# Refining a minibinder against the glutathione transferase FosA

A loop proline, flanked by a glycine and a phenylalanine, marks the site studied here on FosA, a glutathione transferase that inactivates the antibiotic fosfomycin. Nothing was assayed: all structures and effects on binding were computed predictions.

Target sequence: MGIAFNHTIIHSRDRDSSARFFTEVFGLPSAQEIGPFLNVTLEHGGNLDFATIAGDDITPQHYAFLVDEDDFDAIYGRITARGLEHWADPRGQHPGEINHNDGGRGVYFRDPSGHYLEIITRSYGSGETSGS

Starting binder sequence: RKNLVLTAEEALLADQAVQLLQAAESPEENRAVRERYAERFREMGRPDVADYFLEQYRERFGQ

Predicted starting complex, target first:
């Protein structure tokens, strides 16, 4: 009996553009239309419901996704092939770079609605450290 | 189908419908959810959202 993240609505300037960007960059099947949303189901992370919200009402949010090493290679390859700006850090001090935090890899980029997306291959604090 | 602009409040209501639709175990239950929420959206002055739910039922179940 624990707490698990189940789903969220992703506020988008245009749900079609945002959902397509997400599925194409992440290498997922096309989003499924249900009600006024485009839905993306993550294998182990619940659902994302892309909704079109008036642009003045969208506050940029941060969404981070844990991916395996092969998925990171594929996603990062698509990020670079598309010429997307990306950063190793959330403050934008390392443009065009990835980080190697916790013995894995990580990168930040933006979606079409201005949200900050992140992929990581290792959970924060999970990397190998000296035991004492 | 037309991409509908929602307020955050309308999106929350629509999401309730979507979660129930994902849990529905029969076409009859699916339709009942859609009809319930279509009525709520019509009452809110959003017959466009209401029609969206009902049109998708017809497309999915062919009737």
């Amino acid at each position: 009996m624990g707490i698990a993240f189940n789903h969220t609505i992703i506020h988008s300037r245009d749900r079609d553009s945002s959902a397509r960007f997400f599925t194409e960059v992440f290498g997922l099947p096309s989003a499924q239309e249900i009600g006024p949303f485009l839905n993306v189901t993550l294998e182990h992370g619940g659902n994302l419901d892309f909704a079109t919200i008036a642009g003045d009402d969208i506050t940029p949010q941060h969404y981070a996704f844990l991916v395996d090493e092969d998925d990171f290679d594929a996603i990062y390859g698509r990020i670079t092939a598309r010429g997307l700006e990306h950063w190793a850090d959330p403050r934008g001090q390392h443009p065009g770079e990835i980080n190697h935090n916790d013995g894995g890899r990580g990168v930040y980029f933006r979606d079409p609605s201005g949200h900050y997306l992140e992929i990581i291959t290792r959970s924060y604090g999970s990397g190998e450290t000296s035991g004492s | 189908r037309k991409n509908l602009v929602l307020t955050a409040e309308e999106a929350l209501l629509a999401d309730q419908a979507v979660q129930l639709l994902q849990a529905a175990e029969s076409p009859e239950e699916n339709r009942a959810v859609r009809e319930r929420y279509a009525e709520r959206f019509r009452e809110m002055g959003r017959p466009d959202v209401a029609d969206y739910f009902l049109e998708q039922y017809r497309e999915r179940f062919g009737q």

That proline, target P36, lay against L6, A14, Y52 and F53 of the 63-residue binder. The binder's N-terminal loop paired backbones with target T52, helix 1 covered target H7, I9, I34 and F37, and helix 3 met target E33 and G35. Each round altered the working design, meaning the best binder so far.

## Round 1: A14V+D15R+Q56V

With A14V+D15R+Q56V, predicted affinity remained about that of the working design, and the changes were not kept. Binder D15 had hydrogen-bonded to target H7 while lying near the like-charged target D49; arginine traded that bond for a salt bridge with D49. V14 kept alanine's contacts, but V56 lost the hydrogen bond to the target's G35 backbone. Gains and losses may have cancelled.

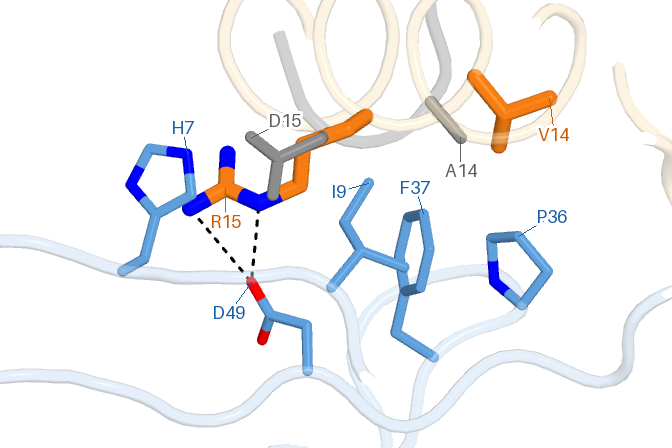
D15R and A14V beside target H7, P36, F37 and D49, with old side chains gray, new ones orange and target residues blue. Each close-up shows one of several predicted models, with close polar atoms joined by dashes; the text follows the consensus of the predictions, so the two can differ.

## Round 2: V5A+Q19F

For the V5A+Q19F variant, computed affinity stayed level, so the working design stood. Alanine still reached target A54, whereas phenylalanine gave up glutamine's contact with target H7. That contact appeared dispensable in this combination.

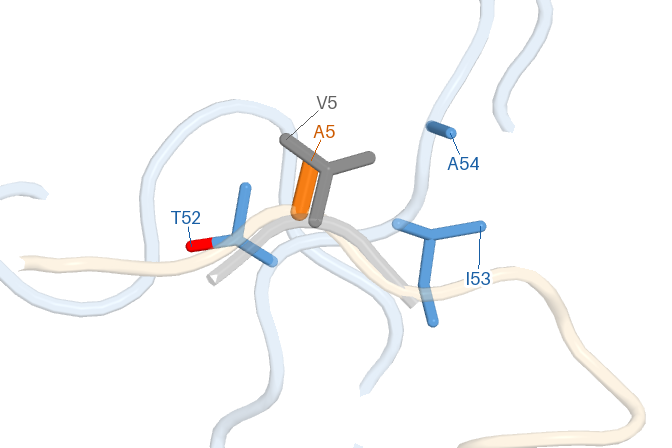
V5A near target T52, I53 and A54.

## Round 3: L6M+A8Y

Introduced into the binder, L6M+A8Y was neutral for predicted binding and was not adopted. Methionine, a flexible nonpolar residue of about leucine's size, preserved the contact with target P36 and extended the backbone pairing from target T52 to A54. Y8 rested against target H11, which alanine had only grazed, but binder R1 lost its salt bridge to target E33.

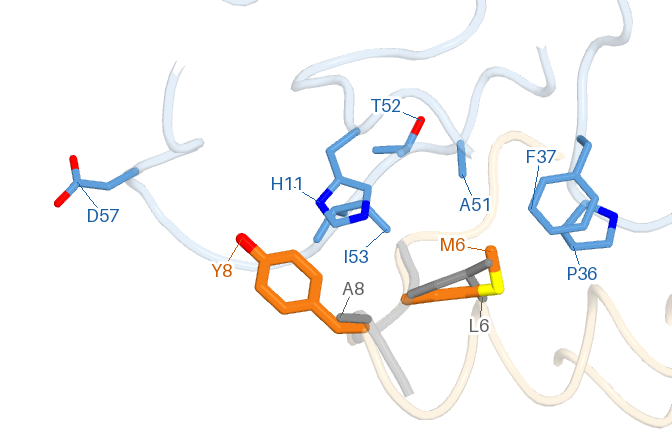
L6M and A8Y with target H11, P36 and T52.

## Round 4: L6S+D15I

With L6S+D15I included, the binder was predicted to fall far short of the working design. It could not be placed reliably, so its new contacts are unknown. Small, polar serine may have failed to cover target P36 as leucine had, and isoleucine could not reproduce aspartate's hydrogen bond to target H7.

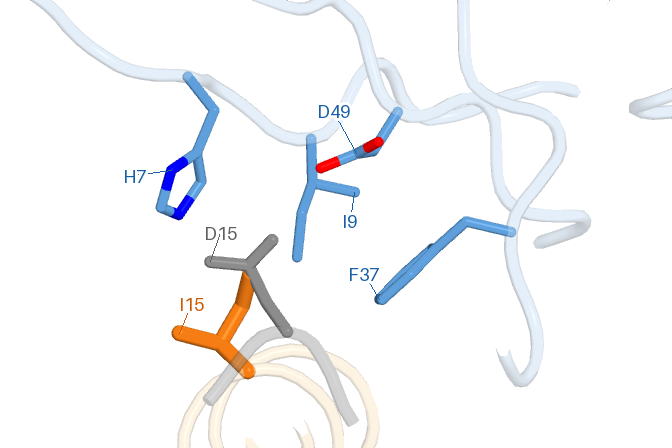
D15I with target H7, I9, F37 and D49.

## Round 5: L6D+D15L+F53D

When the binder took on L6D+D15L+F53D, its modelled engagement was severely impaired. No trustworthy arrangement of the complex emerged. Binder L6 and F53 had both lain on target P36, and charged aspartates would plausibly suit that nonpolar ring poorly. Leucine at position 15 also removed the group that bonded to target H7.

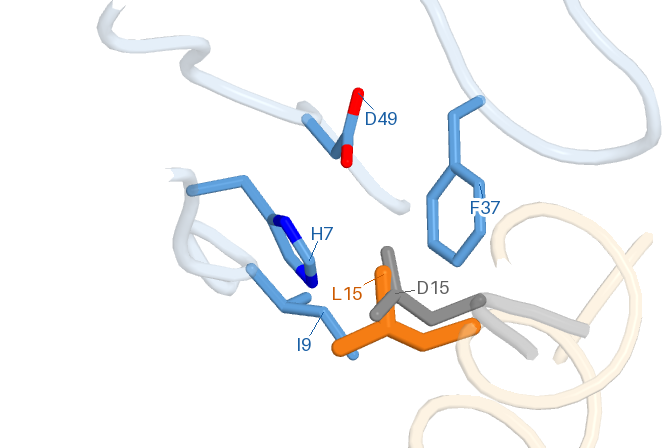
D15L with target H7, I9, F37 and D49.

## Round 6: L4Y+L6P+A14L

The effect of L4Y+L6P+A14L was to lower predicted affinity, leaving the binding geometry uncertain. Proline lacks an amide hydrogen and may have disrupted the backbone pairing with target T52. Leucine may also have crowded the space that binder A14 occupied against target P36 and F37, whereas L4 had made little contact to lose.

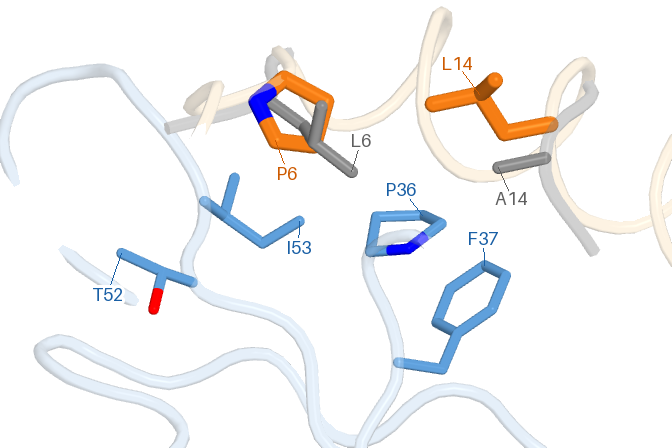
L6P and A14L with target P36, F37 and T52.

## Round 7: N3L+L6V

With N3L+L6V, predicted affinity diminished relative to the working design. Although no dependable complex was obtained, a leucine side chain cannot make the hydrogen bonds that binder N3 had formed with target D14 and T52. The shorter valine may also have reached target P36 less well.

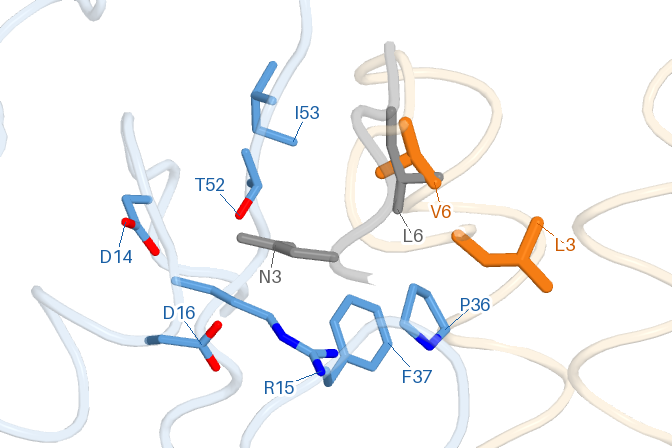
N3L and L6V with target D14, R15, P36 and T52.

## Round 8: L12R+Q19M+Y52W

For the L12R+Q19M+Y52W variant, computed affinity fell, and the binder's placement was unresolved. Binder Y52 had hydrogen-bonded to target R15 and E33, in a space perhaps too tight for tryptophan. The other changes, at positions previously beside target I9 and H7, could also have contributed.

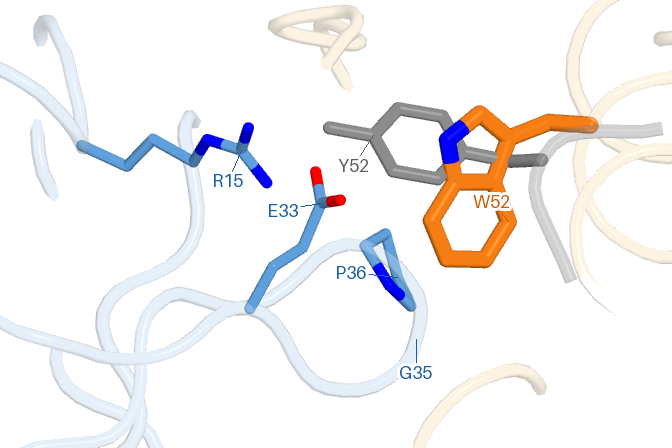
Y52W with target R15, E33, G35 and P36.

## Round 9: L4T+Y52W

Once introduced, L4T+Y52W was a setback for predicted binding, again without a reliable structure. Since binder L4 had only brushed target T52, this second decline strengthened the suspicion that the bulky indole fitted poorly near target E33 and P36, although Y52W was not tested alone.

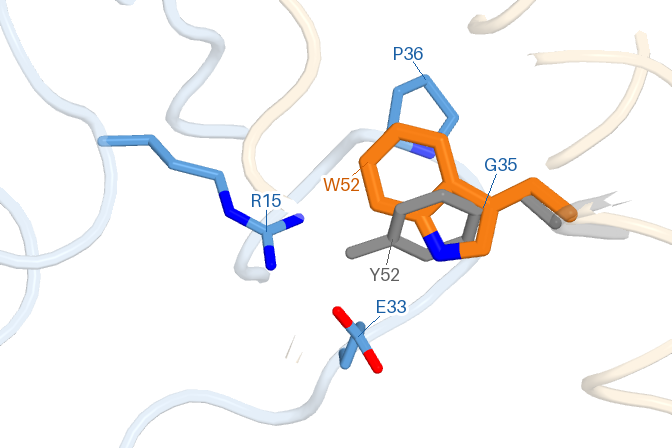
Y52W shown with target R15, E33 and P36.

## Round 10: A11L+D15Y+Q56H

Carrying A11L+D15Y+Q56H, the binder was expected to track the working design closely, so the starting sequence remained in place. L11 newly reached target A51, and Y15 kept the hydrogen bond to target H7 without placing a negative charge beside D49. Possibly offsetting this, H56 left the interface and binder L6 lost its backbone bond to target T52.

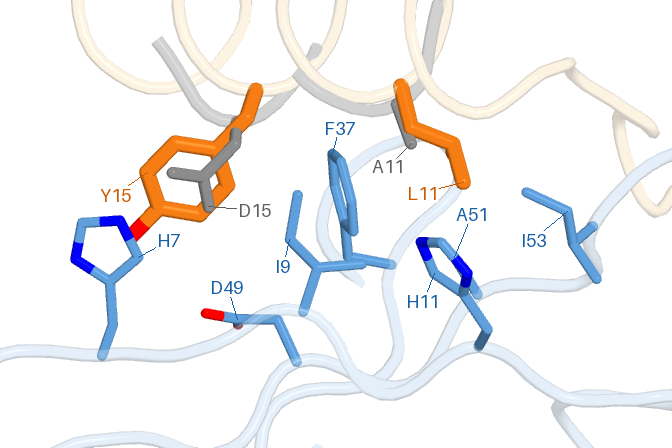
D15Y and A11L among target H7, I9, F37, D49 and A51.

## Round 11: R1S+Q22L

When the binder took on R1S+Q22L, its predicted engagement was greatly enhanced, and this became the working design. Leucine kept glutamine's contact with target I34 and also reached N39, plausibly matching the nonpolar isoleucine better. Serine gave up the salt bridge to target E33, but binder K2 gained a backbone hydrogen bond to that residue, and L4 settled against target P36. Neither change can be credited separately.

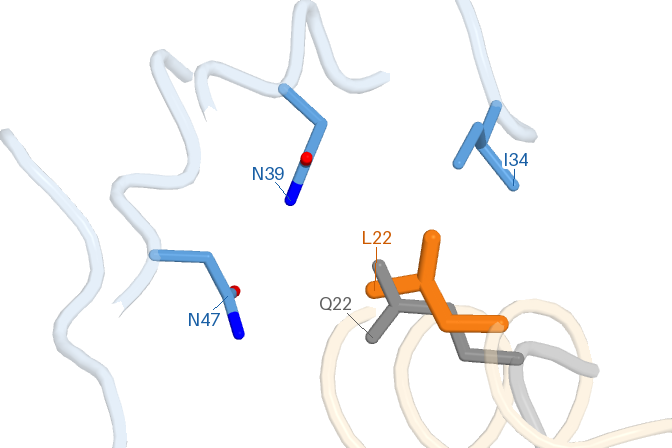
Q22L near target I34, N39 and N47.

## Round 12: L4F

The effect of L4F was to raise predicted affinity, and it was carried forward. Both side chains lay against target P36, but aromatic rings often stack favorably on proline, which may explain the gain from this single change. Binder N3 also acquired a hydrogen bond to target D16.

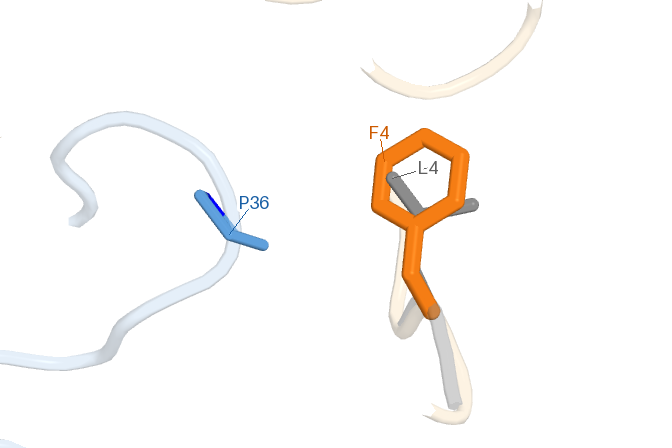
L4F beside target P36.

## Round 13: S1H+L6I

With S1H+L6I, computed affinity diminished, and the pair was dropped. In the working design, S1 now hydrogen-bonded to target R15 and E33, whereas histidine merely rested on E33. Isoleucine retained leucine's packing and backbone bonds, so the lost polar contacts offer the more visible explanation, though a cost from its branched shape cannot be excluded.

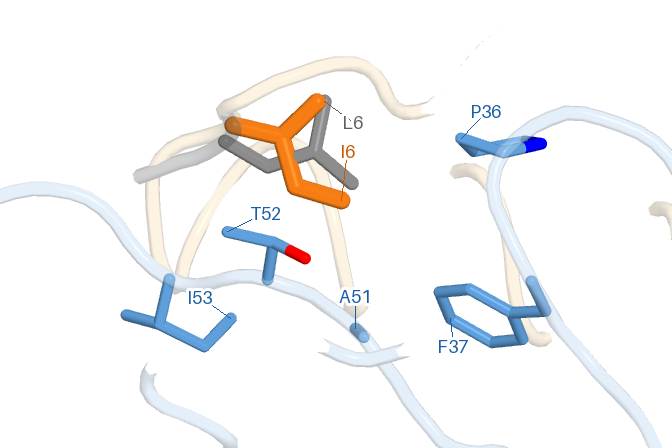
L6I near target P36, F37 and T52.

## Round 14: F4V+V5L+D15G

For the F4V+V5L+D15G variant, predicted affinity fell steeply. V4 scarcely reached target P36, and glycine surrendered aspartate's packing on target I9 and F37 along with its bond to H7. Glycine may also have loosened helix 1. A new contact between binder L5 and target T52 evidently did not compensate.

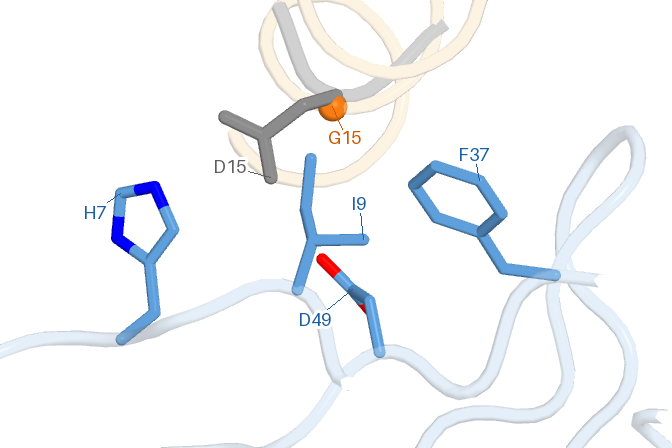
D15G with target H7, I9, F37 and D49.

## Round 15: A8V

Introduced alone, A8V was neutral for modelled binding and was not retained. Alanine had grazed target H11, and valine only skimmed H11 and I53, as would fit a position on the rim of the interface.

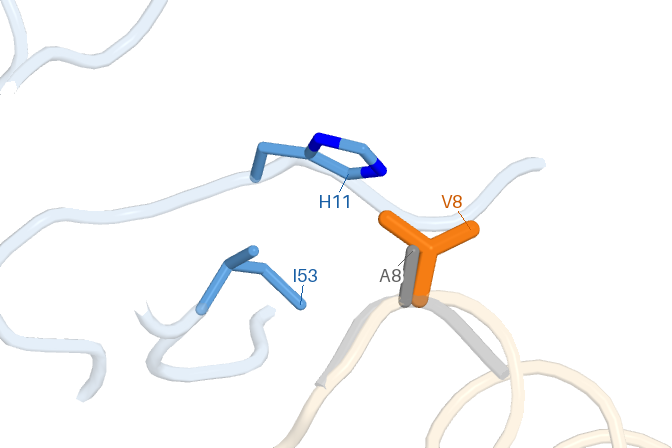
A8V near target H11 and I53.

## Round 16: S26T

With S26T included, the binder was predicted to bind much like the working design, which stayed as it was. Neither serine nor threonine made lasting contact with the target from this loop, so a conservative change probably had little to alter.

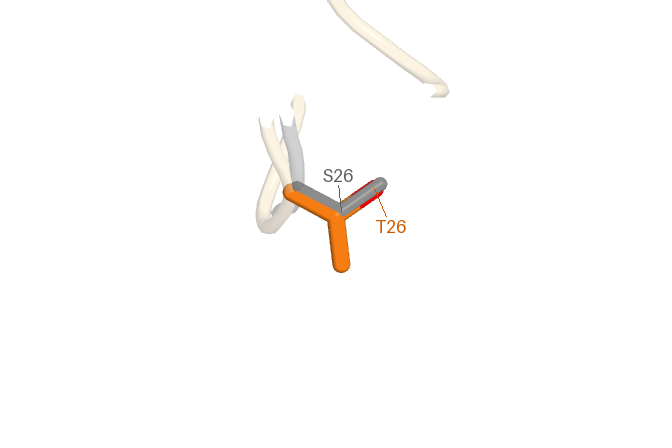
S26T, with no target residue near enough to be drawn.

## Round 17: F41L+A50G+Y52F

When the binder took on F41L+A50G+Y52F, its computed engagement was enhanced, and all three changes were kept. Without the hydroxyl, F52 lost the hydrogen bond to target E33 but lay against both E33 and G35, while binder V49 gained contact with target P36. Helix 3 may have seated more closely. Positions 41 and 50 stayed off the interface, yet could have acted through the fold.

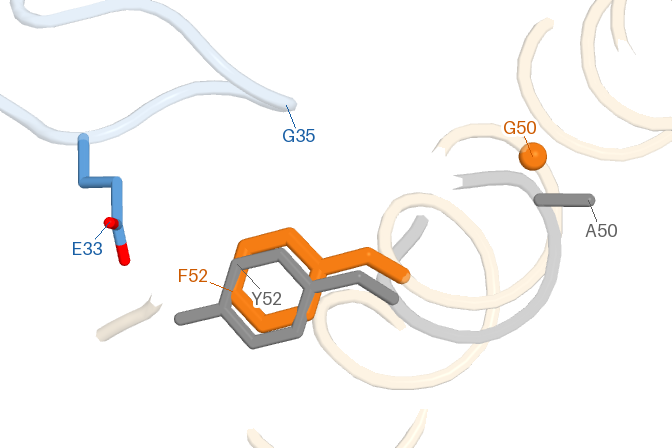
Y52F and A50G with target E33 and G35.

## Round 18: K2G+L6Y+F52Y

The effect of K2G+L6Y+F52Y was to lower predicted affinity sharply. Binder positions 1 and 2 both lost hydrogen bonds to target E33, perhaps because glycine made the terminus more mobile. The restored Y52 bonded to E33 but no longer touched target G35. Y6 kept leucine's contacts, so these revealed no penalty for its bulk.

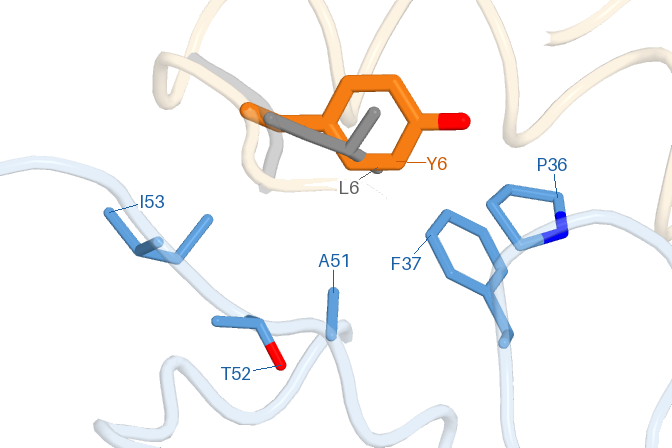
L6Y near target P36, F37 and T52.

## Round 19: D15K+L21F+F52E

With D15K+L21F+F52E, predicted affinity was greatly diminished. Lysine formed a salt bridge with target D49, but F21 lost leucine's contact with target I34, and E52 replaced aromatic packing with a negative charge beside target E33. These costs probably outweighed any benefit from the new ion pair.

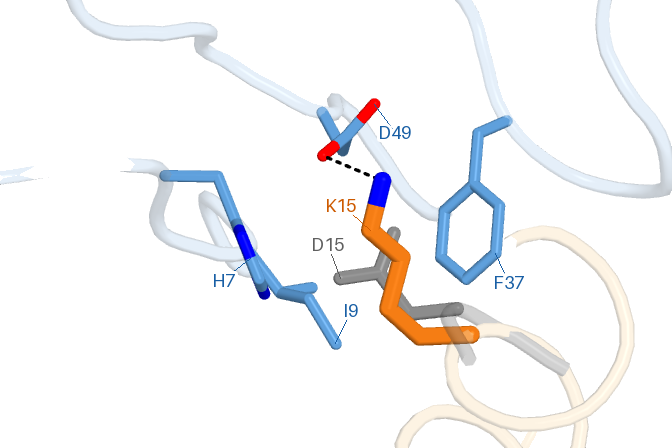
D15K among target H7, I9, F37 and D49.

## The resulting design

The best design overall carried R1S+L4F+Q22L+F41L+A50G+Y52F, from rounds 11, 12 and 17. It was predicted to bind far better than the start, with a confidently modelled interface.

Final binder sequence: SKNFVLTAEEALLADQAVQLLLAAESPEENRAVRERYAERLREMGRPDVGDFFLEQYRERFGQ

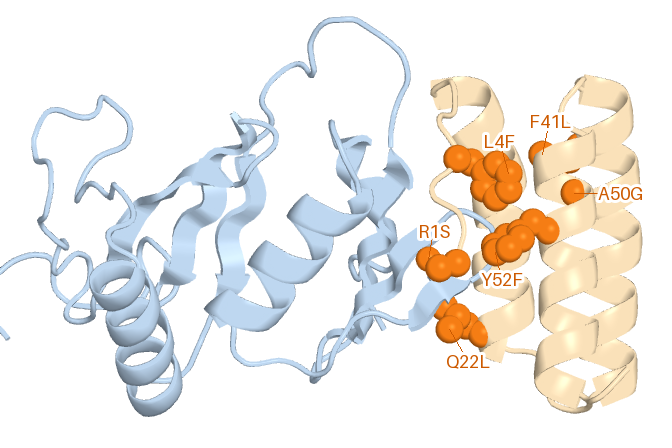
The final complex, with FosA pale blue, the binder pale orange and side chains that differ from the start as orange spheres.

## What the site asks of a binder

The predictions favored nonpolar cover over target I34 through F37. Binder F4, L6, A14, V49 and F53 surrounded target P36, and phenylalanine at position 4 was the only gain isolated to one change. Binder V18, L21 and L22 covered target I34, while A11 lay on target F37. At binder position 52, phenylalanine was favored; variants bearing tryptophan or glutamate fared worse.

The binder's N-terminal loop supplied polar anchors: S1 and the K2 backbone to target E33, N3 to target D14, D16 and T52, and the L6 backbone to target T52 and A54. The predictions supported keeping these, with leucine or methionine at position 6. Every other replacement tried there accompanied a decline, though always alongside other changes.

At binder position 15, aspartate, arginine and tyrosine were tolerated, whereas isoleucine, leucine, glycine and lysine appeared only in much poorer combinations. Neither variant with a salt bridge to target D49 improved predicted binding. Overall, the computed results argued against adding acidic side chains near target E33 and P36, or shrinking those that cover the proline.